Substitutions in a minibinder against bacterial MsrA

The target is bacterial peptide methionine sulfoxide reductase MsrA, an enzyme that repairs oxidized methionine. The site is a largely nonpolar surface of helices and adjoining loops, interspersed with acidic side chains.

Target sequence: MSRTDSTTLGGGCFWCLEAVFEMVPGVTGVKSGYTGGSVVNPSYNQVCGGSTGHAEVVQIDFDAGVVKFRELLEIFFVVHDPTTLNRQGNDVGTQYRSAIFHHTDGQRETALDLIRGLDKDGPWVDPIVTEVAPLEALLSGGRVS

Starting sequence of the 72-residue binder: MKIDEKEFLKIVLERLLERYKDNPEELDEFTQKTFERMYFIISKNPVSPITREVLFLLFLAMMEAFKEFRKR

The binder's first helix lies against target A19, V20 and M23, its second reaches target V78 and the loop around P123, and its third meets target E74 and I75. All structures and binding effects here come from computation and have not been tested experimentally. Substitutions always refer to the binder, and each variant is compared with the parent sequence, the best design up to that point.

Variant 1. I11L in the first helix and M38L in the second replace residues that only graze the target, I11 at target A19 and M23, and M38 at target V78. Predicted binding is essentially unchanged, and the parent sequence stays. L11 sits more firmly against the same residues, while L38 remains marginal and binder I41 loses target V78. These small shifts may offset one another.

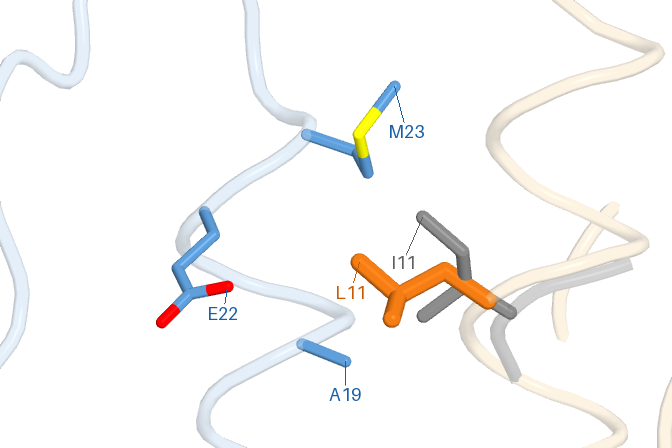
I11L beside target A19, E22 and M23, with the old side chain in gray, the new one in orange and target residues in blue. Here and below, any dashes link polar atoms that lie close in one sampled model; a bond that most other predictions lack is treated as absent in the text.

Variant 2. T34D changes a second-helix threonine that lightly touches target V78. Predicted affinity decreases, so the substitution is dropped. D34 finds no stable partner, and binder R37 loses its hydrogen bond to the target V78 backbone and its packing against V78 and H80. A carboxylate beside a nonpolar patch is probably costly and may draw the arginine out of place.

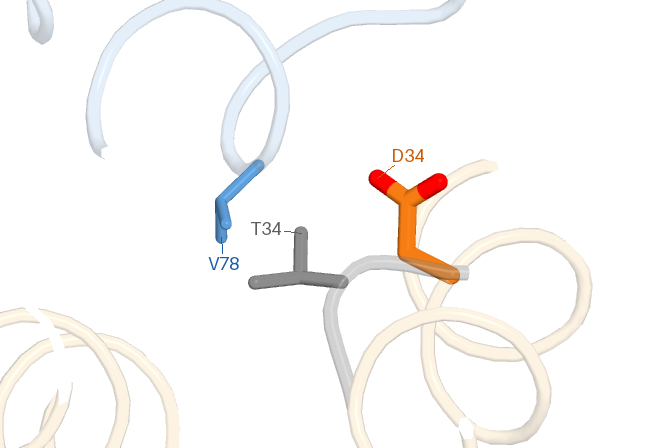
T34D beside target V78.

Variant 3. R37Y is paired with V54D. Binder R37 hydrogen-bonds to the backbone of target V78 and H80 and touches P123 and W124, while V54, in the third helix, rests on target V24 and I75. The predicted effect is strongly negative, and neither is kept. The model cannot place this binder reliably. Burying aspartate among nonpolar residues is a plausible cause, as is losing the arginine's hydrogen bonds.

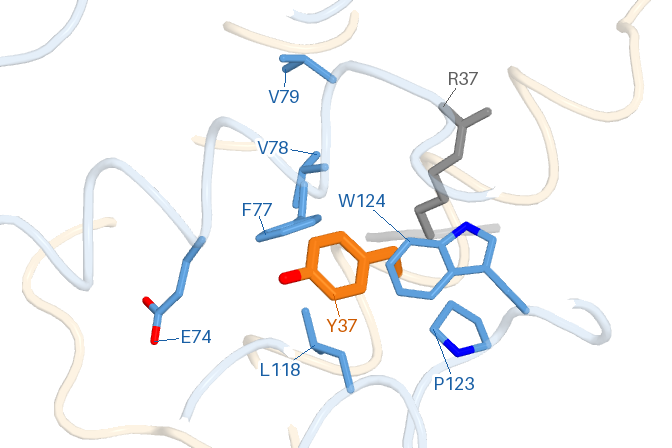
R37Y among target residues including V78, P123 and W124.

Variant 4. R15V, F40Y and T51R alter one position in each helix. R15 lies against target W15, C16 and A19, F40 against target G122 and P123, and T51 hydrogen-bonds to target E74. Predicted binding is greatly reduced, and the parent sequence stands. No dependable binding arrangement emerges. Valine may be too short at 15, or arginine too bulky at 51, but the effects cannot be separated.

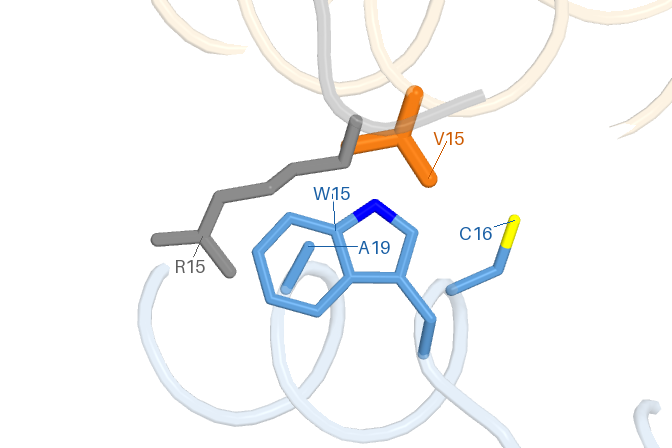
R15V beside target W15, C16 and A19.

Variant 5. N45I changes a residue with no lasting target contact in the loop before the third helix, and T51I replaces the threonine bonded to target E74. Predicted affinity increases, and both enter the parent sequence. I45 now touches target E74, and I51 lies against target E71 and I75. Binder M38 and I50 also gain contact with target V78 and P25, respectively. Added nonpolar packing, which can include the carbon stems of glutamates, seems to outweigh the lost hydrogen bond, though neither substitution can be credited alone.

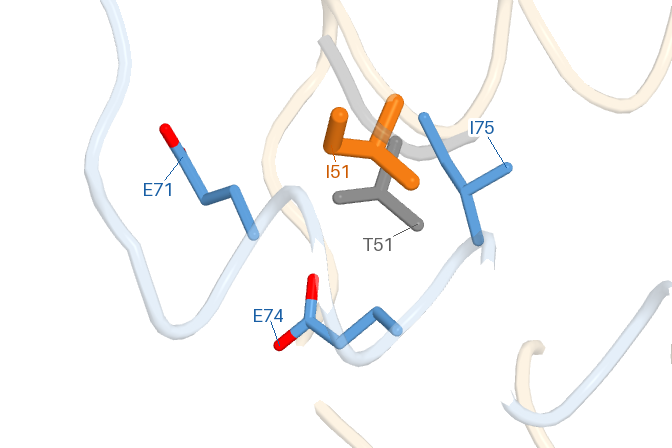
T51I beside target E71, E74 and I75.

Variant 6. R19I replaces a first-helix arginine touching target C13, W15 and C16, and I51K replaces the isoleucine against target E71 and I75. Predicted affinity decreases sharply, and both are discarded. The binder's placement is too uncertain to interpret. Despite the nearby target glutamates, lysine at 51 may bury its charge against target I75, although R19I could also contribute.

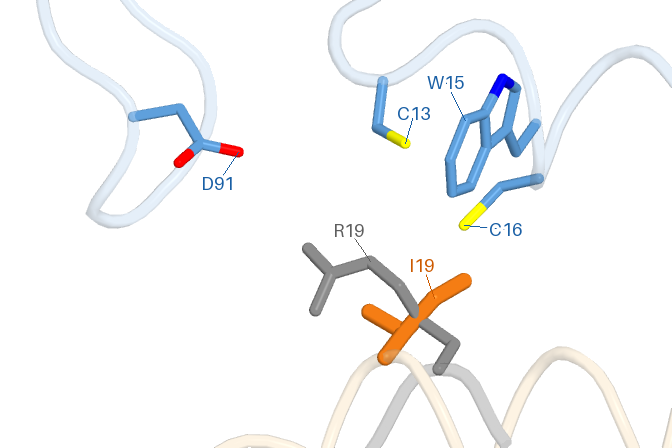
R19I with target C13, W15, C16 and D91.

Variant 7. F40Y, I50V and L58F come together. F40 touches target P123, I50 touches target P25, and L58, in the third helix, just reaches target V20 and V79. The predicted effect is neutral, so the parent sequence is retained. Y40 extends to target L118, D121 and G122, V50 keeps its partner, and F58 sits more closely on target V20 and V79. Contacts lost between binder R37 and target H80, and between binder M38 and target V78, may cancel these gains.

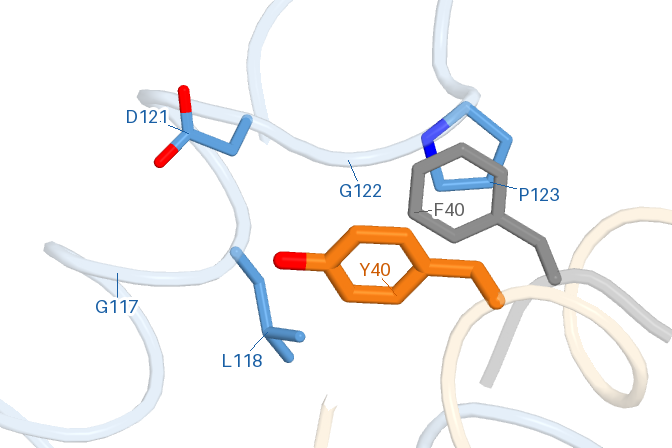
F40Y with target G117, L118, D121, G122 and P123.

Variant 8. I50M alone changes the residue near the start of the third helix that rests on target P25. Predicted binding is improved, and M50 is carried forward. Methionine keeps target P25 and also reaches V67. Its longer, flexible side chain probably spans a nonpolar patch that branched isoleucine only partly covers.

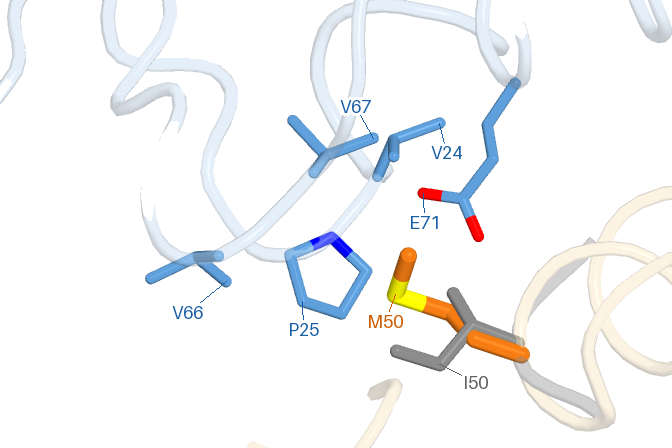
I50M among target residues including P25, V66 and V67.

Variant 9. R37N shortens the side chain that hydrogen-bonds to the backbone of target V78 and H80. Predicted affinity stays about level, and R37 remains. Asparagine instead bonds to the backbone of target F77 and V78, and to W124. One polar network apparently stands in for another, suggesting that hydrogen bonding matters more here than positive charge.

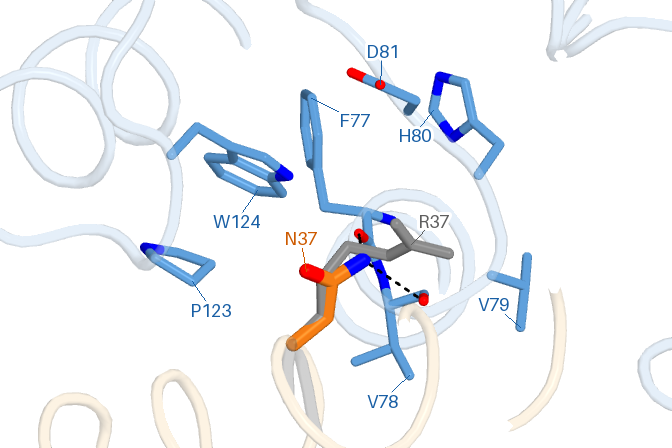
R37N among target residues including F77, V78, H80 and W124.

Variant 10. I11V trims a residue that brushes target A19 and M23, while L55F enlarges a third-helix residue lying on target V78. The predicted effect is positive, and this becomes the parent sequence. V11 settles against target M23, and F55 covers target E74, I75 and V78, although binder F8, I41 and V54 lose some packing. The ring's broader coverage is a plausible explanation, but V11 may share the credit.

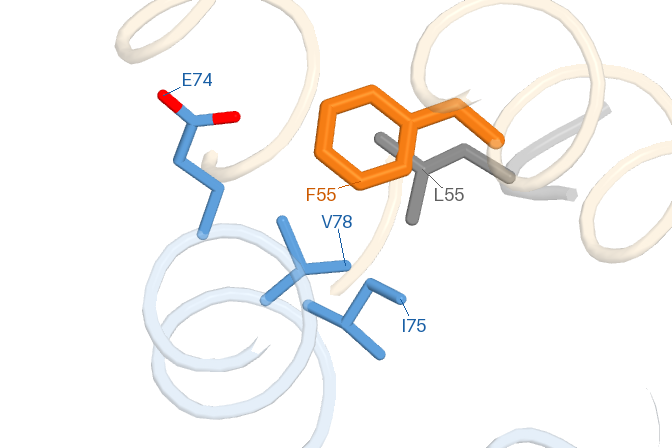
L55F beside target E74, I75 and V78.

Variant 11. F40Y is combined with R70L. F40 lies on target G122 and P123, whereas binder R70, late in the third helix, makes no persistent contact. Predicted binding is about unchanged, and neither is adopted. Y40 hydrogen-bonds to the backbone of target D121 and G122, while L70 stays off the interface. The new bonds may only repay the cost of displacing water from this loop.

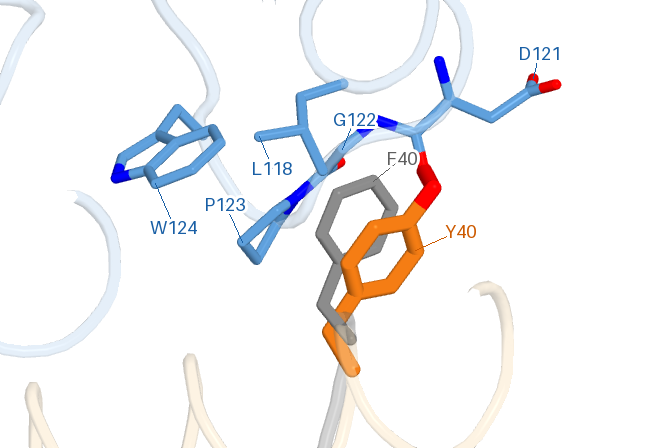
F40Y with target L118, D121, G122, P123 and W124.

Variant 12. R19K exchanges a residue that has no stable target contact in the current parent sequence. Predicted affinity holds steady, so arginine stays. K19 touches target C16, and binder R15 and E18 gain contacts with target W15. These additions do not explain why the outcome is flat.

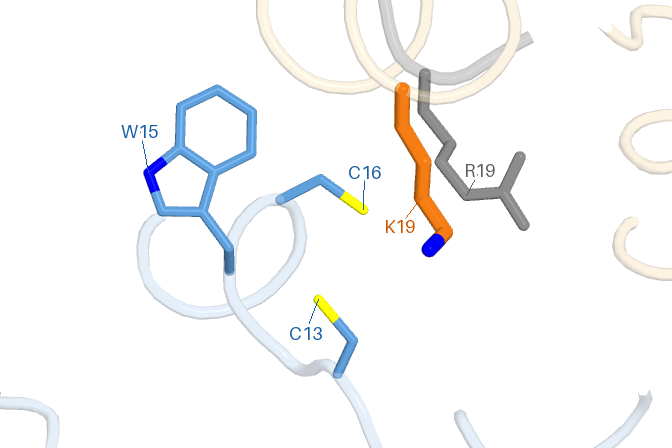
R19K beside target C13, W15 and C16.

Variant 13. E26G and I41V in the second helix accompany F55Y. E26 hydrogen-bonds to target N90, I41 touches target F77, and F55 covers target E74, I75 and V78. Predicted affinity increases, and all three are carried forward. G26 gives up its contact, V41 meets target V78 and L118, and Y55 hydrogen-bonds to the target E74 backbone while still lying on E74 and V78. Binder K44 also gains target L118. The tyrosine's bond and a closer fit near target L118 may both help.

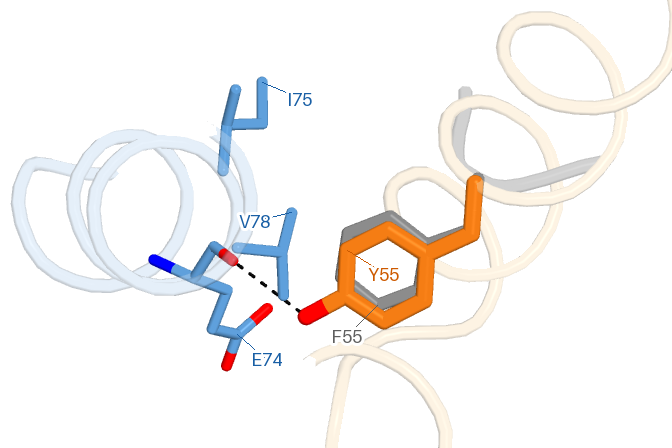
F55Y beside target E74, I75 and V78.

Variant 14. V12L, K44G and I45A are made together. V12 rests on target A19 and V20, K44 touches target L118 and bonds to the K120 backbone, and I45 now sits against target L114, G117 and L118. Predicted binding is much reduced, and the parent sequence is kept. G44 and A45 lose hold of the target, and L12 only skims its former partners. Stripping side chains from the patch around target L118 is a likely cause, and leucine may also fit poorly at 12.

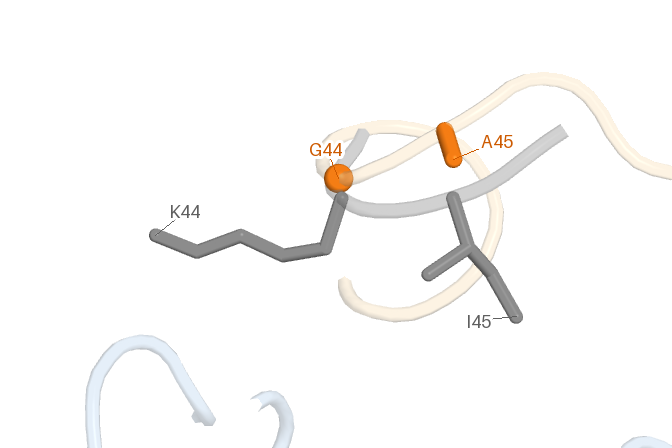
I45A and K44G, with the old binder superimposed on the new pose.

Variant 15. K2E changes a residue near the binder's amino terminus that grazes target P25, and V41F enlarges the valine on target V78 and L118. The predicted effect is neutral, and neither is retained. E2 remains peripheral, while F41 adds target E74 and W124. Binder K44, however, loses target L118 and its bond to K120, so the ring may gain surface at its neighbor's expense.

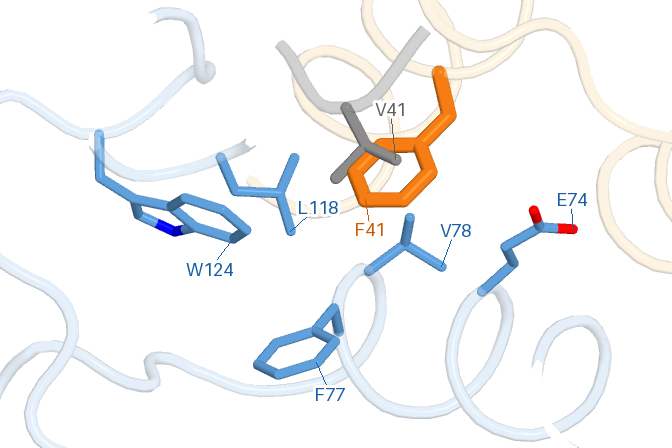
V41F with target E74, F77, V78, L118 and W124.

Variant 16. I45M and I51R replace the isoleucines that lie, respectively, on target L114, G117 and L118 and on target E71, E74 and I75. There is a large decrease in predicted affinity, and both are set aside. The modeled complex is too uncertain to assign contacts. Every variant with arginine or lysine at 51 has fared this way, which suggests that a long, charged side chain fits badly there, though each carried other substitutions.

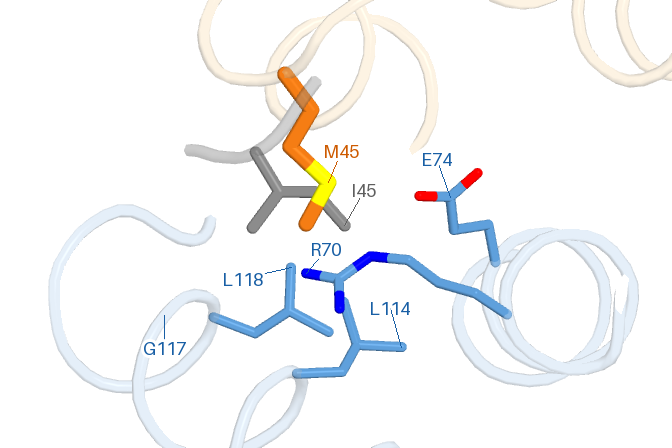
I45M among target residues including L114, G117 and L118.

Variant 17. L16I, F30L and M50G span all three helices. L16 lightly contacts target L17, F30 rests against that same residue, and M50 bridges target P25 and V67. The predicted effect is strongly negative, leaving the parent sequence in place. No trustworthy orientation is found for the binder. Glycine removes the side chain at 50 and may loosen the helix, while the other substitutions could weaken packing around target L17.

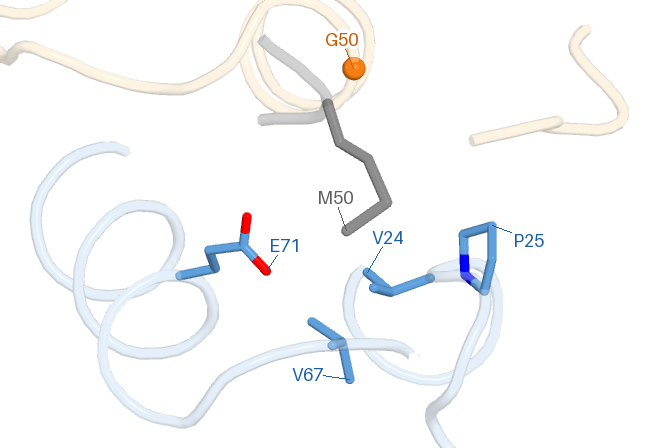
M50G with target V24, P25, V67 and E71.

The best design overall is variant 13, with predicted binding greatly improved over the start and a confidently modeled interface. It carries I11V, E26G, I41V, N45I, I50M, T51I and L55Y.

Final sequence: MKIDEKEFLKVVLERLLERYKDNPEGLDEFTQKTFERMYFVISKIPVSPMIREVYFLLFLAMMEAFKEFRKR

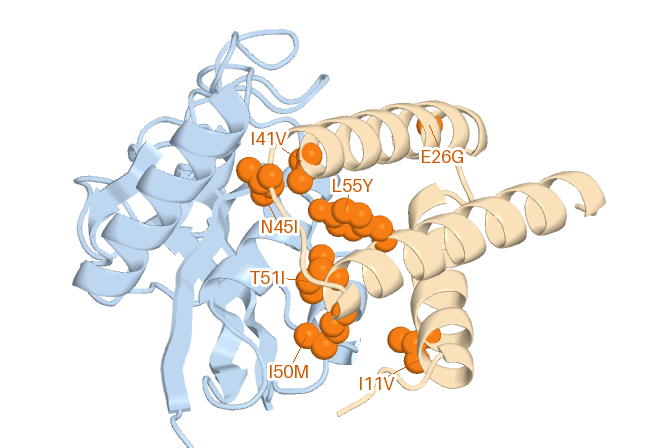
The whole final complex, with the target in pale blue, the binder in pale orange and side chains that differ from the start as orange spheres.

For this target, the predictions favor broad nonpolar packing supported by hydrogen bonds to the target backbone. The clearest single gain is methionine at binder position 50, reaching target P25 and V67. Combined substitutions support isoleucine at 51 against target E71, E74 and I75, and an aromatic residue at 55 over target V78, where tyrosine can also bond to the target E74 backbone. Binder V41, K44 and I45 cover the patch around target L118, while binder F8, V11 and V12 cover target A19, V20 and M23. Position 37 suits a hydrogen-bond donor, arginine or asparagine, facing the backbone around target V78.

The predictions disfavor aspartate at binder position 34. With less certainty, because other substitutions came along, they also disfavor charge at 51 or 54 and cutting 44, 45 or 50 down to very small residues. Extra contacts from larger side chains at 40, 41 or 58 bring no net predicted gain in the combinations tried, so added surface is best weighed against the contacts it displaces.